# Fitting a minibinder to a DUF523 protein

A tryptophan on a surface loop is the landmark of this site on the target, a DUF523 domain-containing protein from Methanosarcinales. The binder is a 76-residue helical miniprotein that faces it with its first two helices.

Target sequence: MNHMKEIHVISHCFLNPAARLKGLKPLPPLDLPGNIIQLPCPEATYSGLNRWEITREQLNFPNYRRFCRKIFQPTADILQMLYQAEYTITLLGVRGSPSCGVMNTSEGFEGGRLEKKDHVHIQGMGIFFEEIIQELESRDIEFNLYEK

Starting binder: NEEEKVREEAFELLDLLVETYKIVKDDEKLAEKVSDAQAEAQKAINDAEKDPAKFRKKAIEIKEKLLEVLKEYQQQ

Modelled complex:
Amino acid sequence: MNHMKEIHVISHCFLNPAARLKGLKPLPPLDLPGNIIQLPCPEATYSGLNRWEITREQLNFPNYRRFCRKIFQPTADILQMLYQAEYTITLLGVRGSPSCGVMNTSEGFEGGRLEKKDHVHIQGMGIFFEEIIQELESRDIEFNLYEK
Amino acid sequence: NEEEKVREEAFELLDLLVETYKIVKDDEKLAEKVSDAQAEAQKAINDAEKDPAKFRKKAIEIKEKLLEVLKEYQQQ
């Protein structure tokens, strides 16, 4: 049988709606082939479960970025080993999220190595995913990037 | 109503943090103080609906810290 060497790294809320902001529409169910790694939820662990919608700019502070980088490290270590074992890595974010949003997925991140280090990565992308991408780039790990 | 009022106060505080950070961000030490204050604000907001008085007390403390940061920045 076809055992695709794919790892899908998904935002926490796709599998755990308890961490999602109350009142938001449910995320679509996922039908992903292959292996799944669920990210920690940076907003729930940093701000708590009882929080309102906030903008990206209201979270864009050094403490939050350092927190995002810190909580990603165990996942980054695992992804490095899987990448060296020739797994294809795909990141899946949450449309519109200040931490897990991804914009311009089809322009800079589909099917290829992320080589751009400019405004396209920063503009419209959630803070956690910016830190994730920077960490993966620093390790020379290639990935695909989508959001739903 | 009271929930809506507290929510507006919380957003006002977050906006003040953003504005202050933009002013002082070229001073690494002061920018870090604003970032610490933002972390405090986020934790306080988690309890704002359940305990508005506790939130408002913390919000006042944070605003005072931001005023001191701004005064220090302008004296440089």

All structures and binding changes here come from computer prediction, and none is measured in the lab. Every mutation is in the binder, and each mutant is compared with the baseline, the best design up to that point.

## 1. Arg7Glu and Asn46Val

What is the expected effect of Arg7Glu with Asn46Val? They are expected to diminish binding, so the baseline stays.

In helix 1, Glu7 still lies against target Trp52, as arginine does, and also reaches target Arg113. In helix 2, Asn46 hydrogen-bonds to the backbone of target Leu49 and Asn50, whereas valine merely rests on Asn50. Losing that polar grip may contribute, though the mutations are not separated.

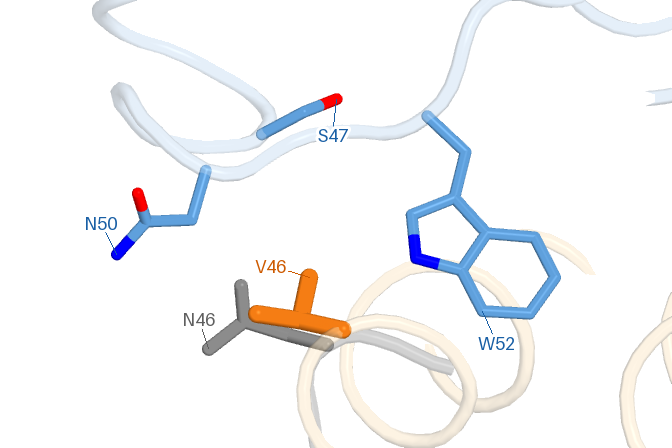
Asn46Val beside target Ser47, Asn50 and Trp52, with the old binder laid onto the new pose, the old side chain gray, the new one orange and target residues blue. Here and below, any dashes link polar atoms that lie close in one sampled model; the discussion ignores those that don't recur across predictions.

## 2. Gln38Tyr and Ala39Leu

How do Gln38Tyr and Ala39Leu rate as modifications? Very harmful, most likely, and neither is kept.

In helix 2, Gln38 hydrogen-bonds to target Tyr46 and the backbone of target Gln58, while Ala39 only grazes the target. The mutant has no reliable predicted placement. Enlarging both neighbors may crowd the interface.

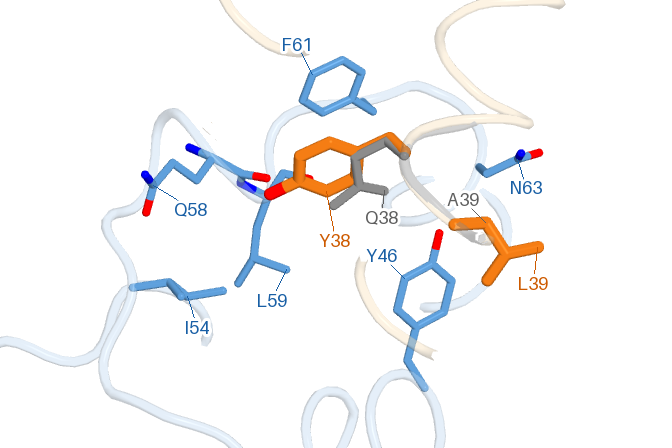
Gln38Tyr and Ala39Leu laid onto the earlier pose, near target Tyr46, Gln58, Phe61 and Asn63.

## 3. Val6Leu and Gln38Phe

What is the verdict on Val6Leu with Gln38Phe? Favorable: binding is predicted to strengthen, and both enter the baseline.

In helix 1, the longer Leu6 settles against target Trp52, which valine hardly reaches. Phe38 trades glutamine's hydrogen bonds for contact with the hydrophobic surfaces of target Tyr46, Leu59 and Phe61. Binder Arg7 also gains a salt bridge to target Glu53. Better nonpolar packing is a plausible cause, but neither mutation can claim it alone.

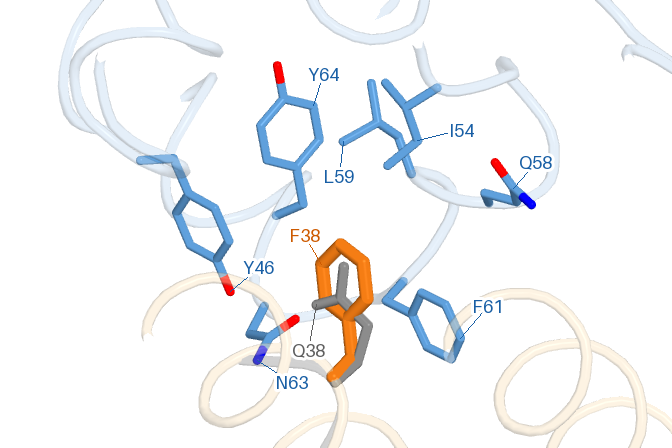
Gln38Phe among target Tyr46, Leu59 and Phe61, with the old binder laid onto the new pose.

## 4. Glu4Gly

What is the binding outcome of Glu4Gly? No meaningful shift is predicted, and Glu4 stays.

Neither side chain makes lasting contact with the target from this spot near the start of helix 1, which probably explains the tolerance.

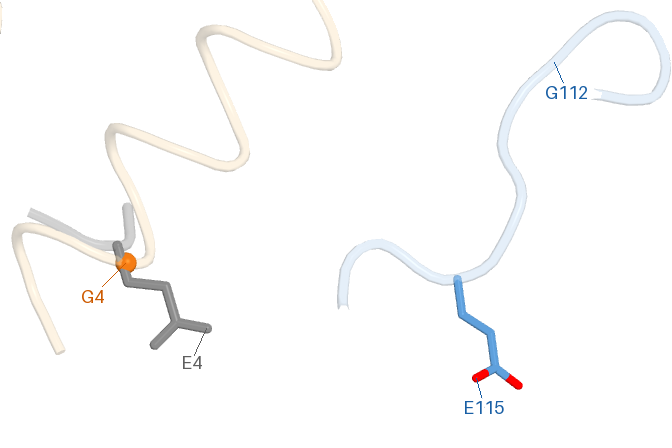
Glu4Gly with target Gly112 and Glu115.

## 5. Arg7Leu and Glu8Ile

Gain, loss or no change from Arg7Leu with Glu8Ile? A large predicted loss, so both are dropped.

Arg7 lies on target Trp52 and pairs with target Glu53, while Glu8 has no steady partner. The mutant cannot be placed with confidence. Leucine has no charge to offer Glu53, making position 7 the likelier culprit.

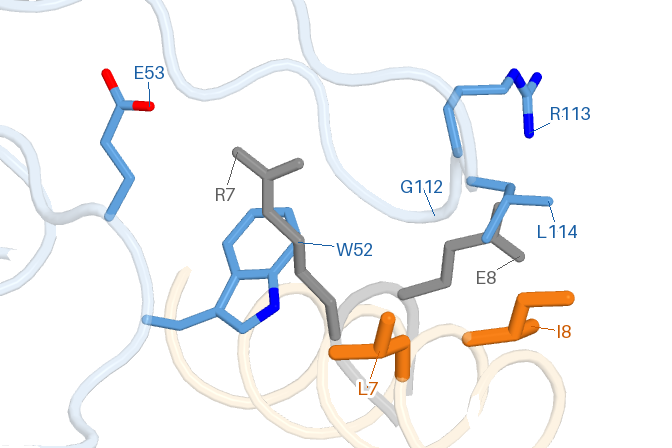
Arg7Leu and Glu8Ile near target Trp52, Glu53 and Arg113.

## 6. Glu8Gly

Does the Glu8Gly mutant bind any worse, or any better, than the baseline? No, predicted binding is comparable, and the baseline is unchanged.

Position 8 holds no steady contact before or after. Its side chain seems dispensable, which adds to the suspicion on Arg7Leu without clearing isoleucine.

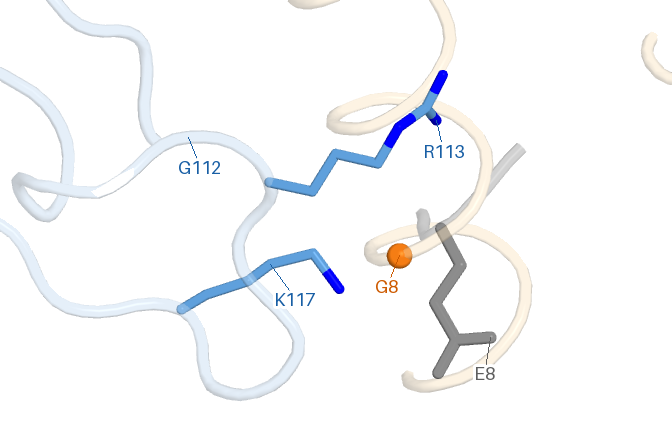
Glu8Gly with target Gly112, Arg113 and Lys117.

## 7. Glu3Asn and Gln42Glu

What should Glu3Asn with Gln42Glu do to binding? They are expected to diminish it sharply, and neither is retained.

Glu3, in helix 1, only brushes target Trp52. Gln42, in helix 2, rests on target Tyr46 and Ser47 and hydrogen-bonds to the serine. No dependable pose emerges for the mutant. Burying a charge at position 42 could be costly, though Asn3 may also matter.

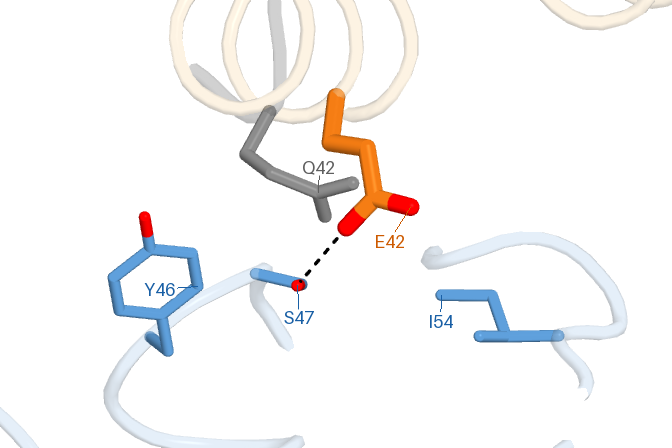
Gln42Glu near target Tyr46, Ser47 and Ile54.

## 8. Glu8Asp and Phe38Leu

How do Glu8Asp and Phe38Leu rate together? Strongly harmful, most likely, so the baseline stands.

Glu8 has no steady contact, while Phe38 fits against target Tyr46, Leu59 and Phe61. The mutant's position on the target is uncertain. Branched leucine may fit this patch poorly, and aspartate may unsettle helix 1, but there are no trustworthy new contacts to decide between them.

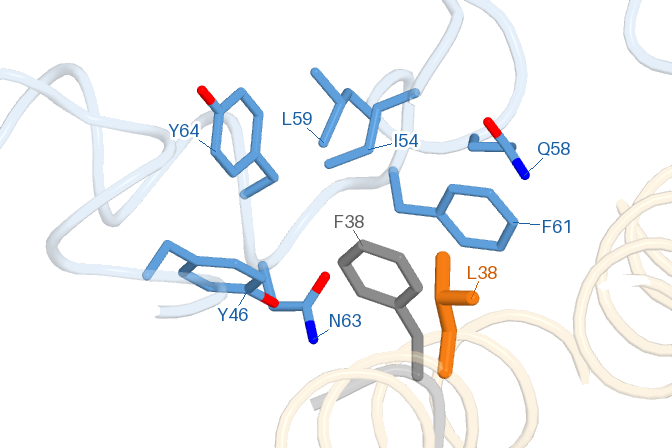
Phe38Leu near target Tyr46, Leu59 and Phe61.

## 9. Leu14Phe and Gln42Arg

What is the verdict on Leu14Phe with Gln42Arg? Unfavorable: predicted binding is much weaker, and both are set aside.

In helix 1, Leu14 touches target Ile54 and Gln58, but phenylalanine keeps only Gln58. Arg42 retains the hydrogen bond to target Ser47 and now meets Ile54, while binder Asn46 loses its bond to the backbone of target Leu49. The larger side chains may be pushing the binder off the loop.

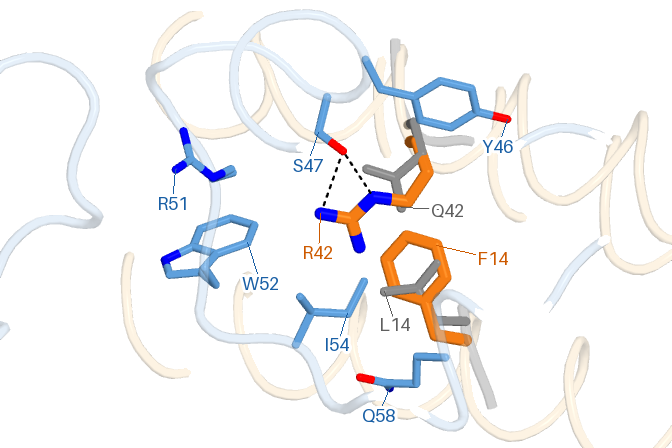
Gln42Arg and Leu14Phe near target Tyr46, Ser47, Ile54 and Gln58.

## 10. Phe11His

What is the binding outcome of Phe11His? A predicted improvement, which becomes the new baseline.

In the outgoing baseline, Phe11 of helix 1 scarcely touches target Gln58. Histidine hydrogen-bonds to that glutamine and to the backbone of target Glu53, and it nestles against Glu53 and target Phe109. This mutation acts alone, so the credit is its own. Histidine probably suits the spot because it keeps a flat ring while adding nitrogens that can satisfy polar neighbors.

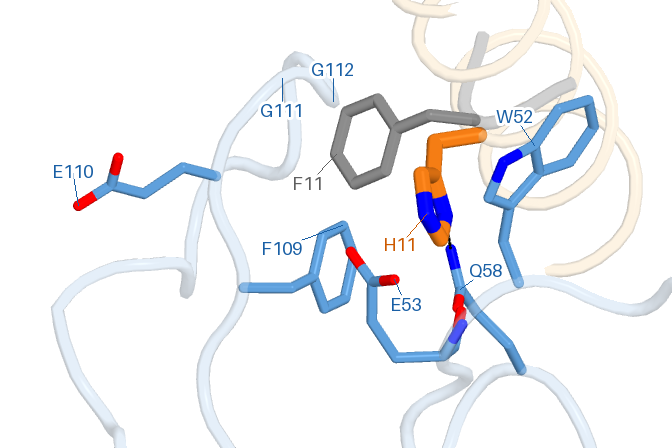
Phe11His among target Glu53, Gln58 and Phe109.

## 11. Gln42Leu and Lys50Glu

Gain, loss or no change from Gln42Leu with Lys50Glu? A predicted gain, and both are carried forward.

Leu42 gives up the hydrogen bond to target Ser47 but stays against target Tyr46, a natural partner for a nonpolar side chain. Binder Asn46 gains a bond to the backbone of target Arg51, while binder Ser35 loses bonds to target Asn63. Position 50, in helix 2, has no steady contact either way. Leucine is the more obvious explanation, but a longer-range effect of the charge reversal remains possible.

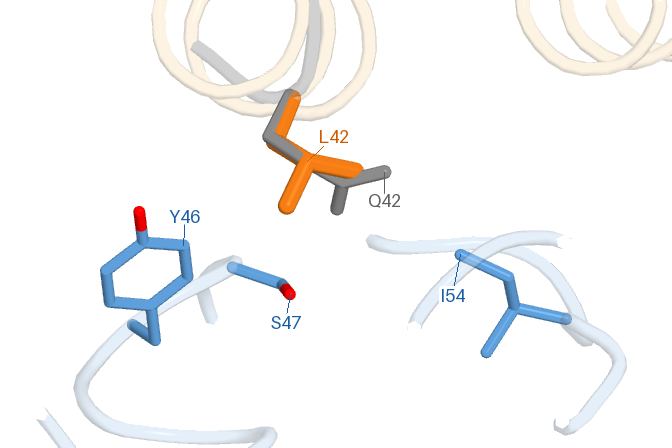
Gln42Leu near target Tyr46, Ser47 and Ile54.

## 12. Asp15Glu and Asn46Phe

Does the mutant carrying Asp15Glu and Asn46Phe bind any worse, or any better, than the baseline? It is predicted to bind far worse, and neither mutation stays.

Asp15, in helix 1, hydrogen-bonds to target Gln58, and Asn46 bonds to the backbone of target Leu49, Asn50 and Arg51. The mutant yields no convincing pose. Like valine earlier, phenylalanine cannot make asparagine's side-chain bonds, though the longer Glu15 may share the blame.

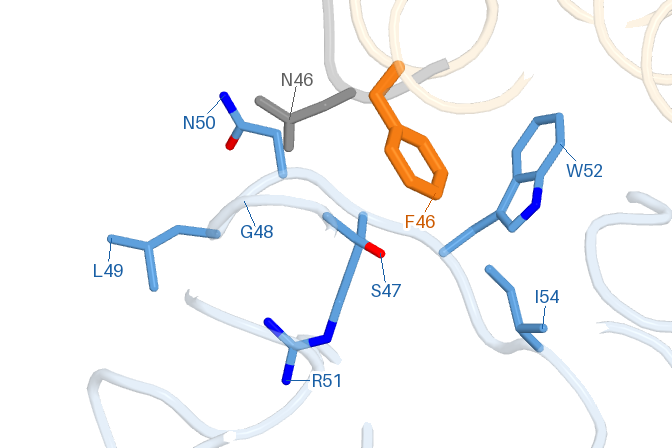
Asn46Phe beside the target loop from Gly48 to Trp52.

## 13. Val18Phe and Ser35Ala

What effect is expected from Val18Phe with Ser35Ala? They are expected to diminish binding greatly, so the baseline holds.

Val18, in helix 1, sits against target Glu57, Gln58 and Phe61. Phenylalanine keeps Phe61 but reaches toward target Phe109 and Gly111. In helix 2, Ala35 retains serine's backbone bond to target Asn63 and touches Phe61. The whole binder shifts, parting Leu6 from target Trp52 and breaking the bonds from Arg7 and His11 to target Glu53's side chain and backbone, respectively. The bulky ring plausibly forces this move.

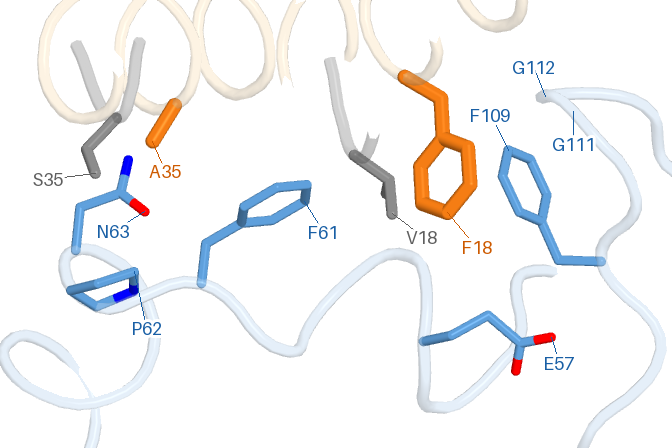
Val18Phe and Ser35Ala near target Glu57, Phe61, Asn63 and Phe109.

## 14. Phe38Gln

How does Phe38Gln rate? Neutral, most likely, and Phe38 remains.

The restored glutamine gives up contact with target Leu59, keeps target Phe61 and hydrogen-bonds to the backbone of target Gln58. Binder Ser35 also regains contacts around target Pro62. Polar bonding appears to make up for lost packing here, which cautions against crediting the earlier gain to Phe38 alone.

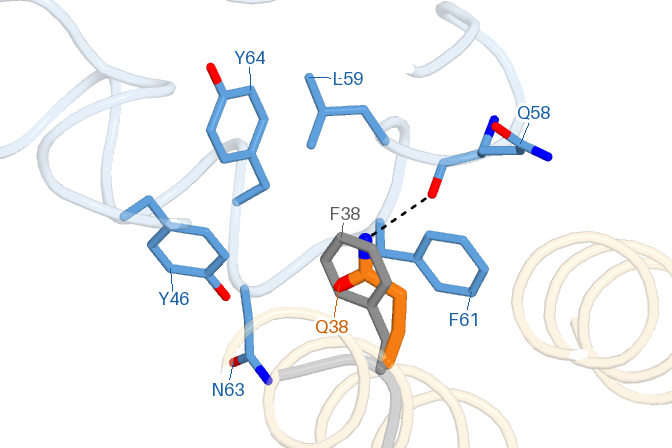
Phe38Gln near target Gln58, Leu59 and Phe61.

## 15. Leu6Ile and Arg7Tyr

What is the verdict on Leu6Ile with Arg7Tyr? Unfavorable: much weaker binding is predicted, and both are discarded.

Both new side chains still touch target Trp52, but tyrosine cannot form arginine's salt bridge to target Glu53. Binder His11 also loses contacts with that glutamate. Covering the tryptophan seems insufficient, although isoleucine's share in the loss is unknown.

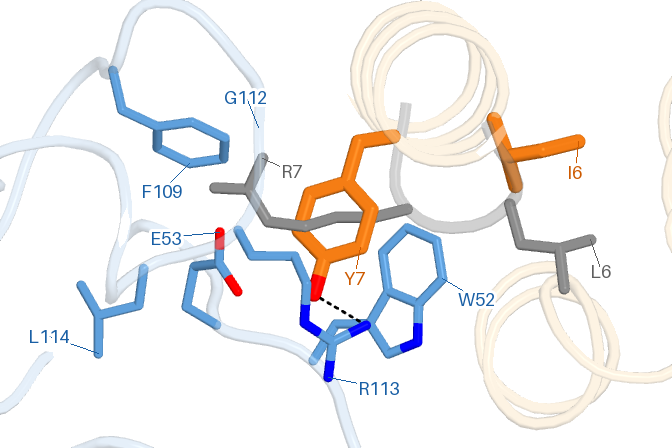
Arg7Tyr and Leu6Ile near target Trp52 and Glu53.

## 16. Arg7Asp and Leu42His

What is the binding outcome of Arg7Asp with Leu42His? A steep predicted reduction, leaving the baseline in place.

Asp7 touches target Trp52 but replaces the salt bridge with a like charge near target Glu53, and binder His11 again loses contacts there. His42 keeps target Tyr46, adds target Ile54 and hydrogen-bonds to target Ser47. Those additions do not rescue the mutant, and repulsion at position 7 is a reasonable suspect.

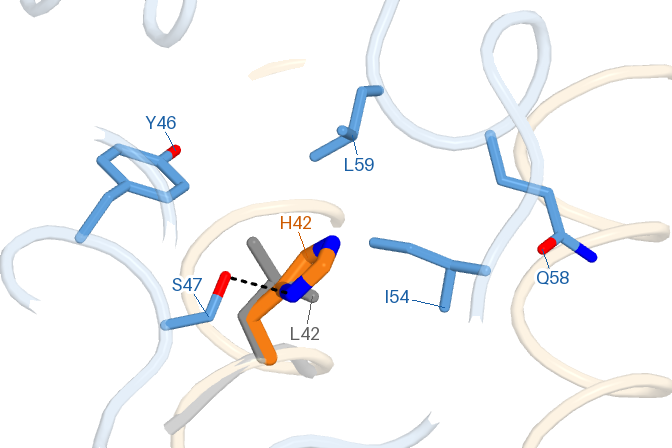
Leu42His near target Tyr46, Ser47 and Ile54.

## 17. His11Lys and Lys65Thr

Gain, loss or no change from His11Lys with Lys65Thr? A heavy predicted loss, so neither is adopted.

Lys11 holds none of histidine's contacts with target Glu53, Gln58 or Phe109, and binder Arg7 loses its salt bridge too. Position 65, in helix 3, has no steady contact as either residue. The loss probably stems from position 11, where a flexible charged chain seems a poor substitute for a compact polar ring.

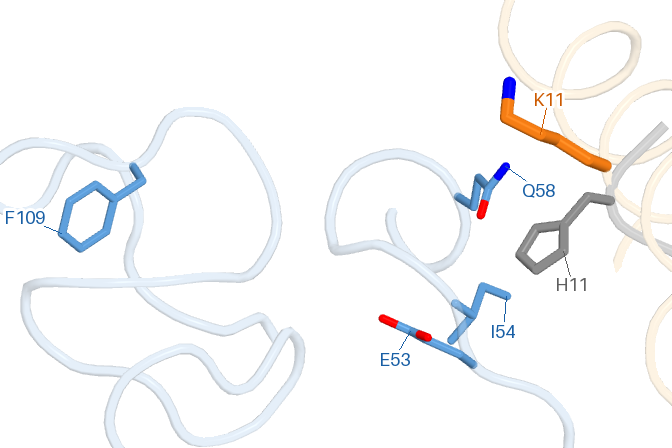
His11Lys near target Glu53, Gln58 and Phe109.

## The resulting design

Which design comes out best? The mutant from trial 11, carrying Val6Leu, Phe11His, Gln38Phe, Gln42Leu and Lys50Glu. It is predicted to bind far better than the starting binder, with a confidently modelled interface.

Final binder: NEEEKLREEAHELLDLLVETYKIVKDDEKLAEKVSDAFAEALKAINDAEEDPAKFRKKAIEIKEKLLEVLKEYQQQ

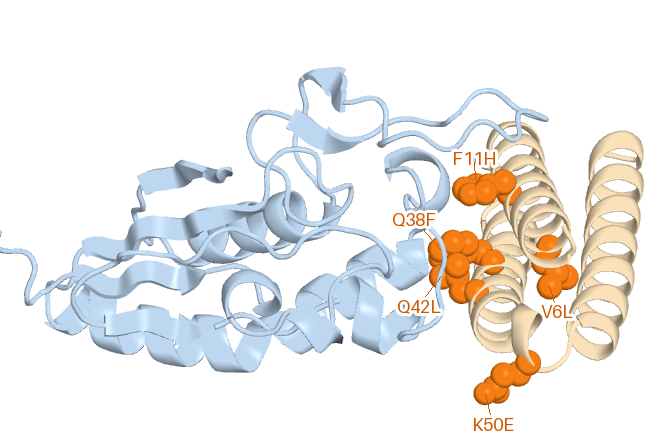
The whole final complex, with the target pale blue, the binder pale orange and side chains that differ from the start as orange spheres.

## What does this target want from a binder?

The predictions favor surrounding target Trp52 with nonpolar surface, supplied by binder Leu6, Ala10, Ile45 and Ala48 and the stems of longer side chains. Beside it, they favor arginine at position 7 to pair with target Glu53, and histidine at 11 to bridge Glu53 and target Gln58. Histidine is the only gain traced to a single mutation.

Further along helix 1, the favored design keeps modest hydrophobic residues at 14 and 18, Asp15 bonded to target Gln58, Tyr21 against target Phe61 and Pro62, and Lys22 paired with target Glu57. In helix 2, the predictions accept phenylalanine or glutamine at 38, and favor leucine at 42 against target Tyr46 and asparagine at 46 to grip the target loop's backbone. Positions 4 and 8 tolerate glycine.

The predictions argue against replacing Arg7 or Asn46, putting lysine at 11 or a charge at 42, adding bulky rings at 14 or 18, and enlarging 38 and 39 together. These warnings all come from paired mutations, so they are less certain for any one position.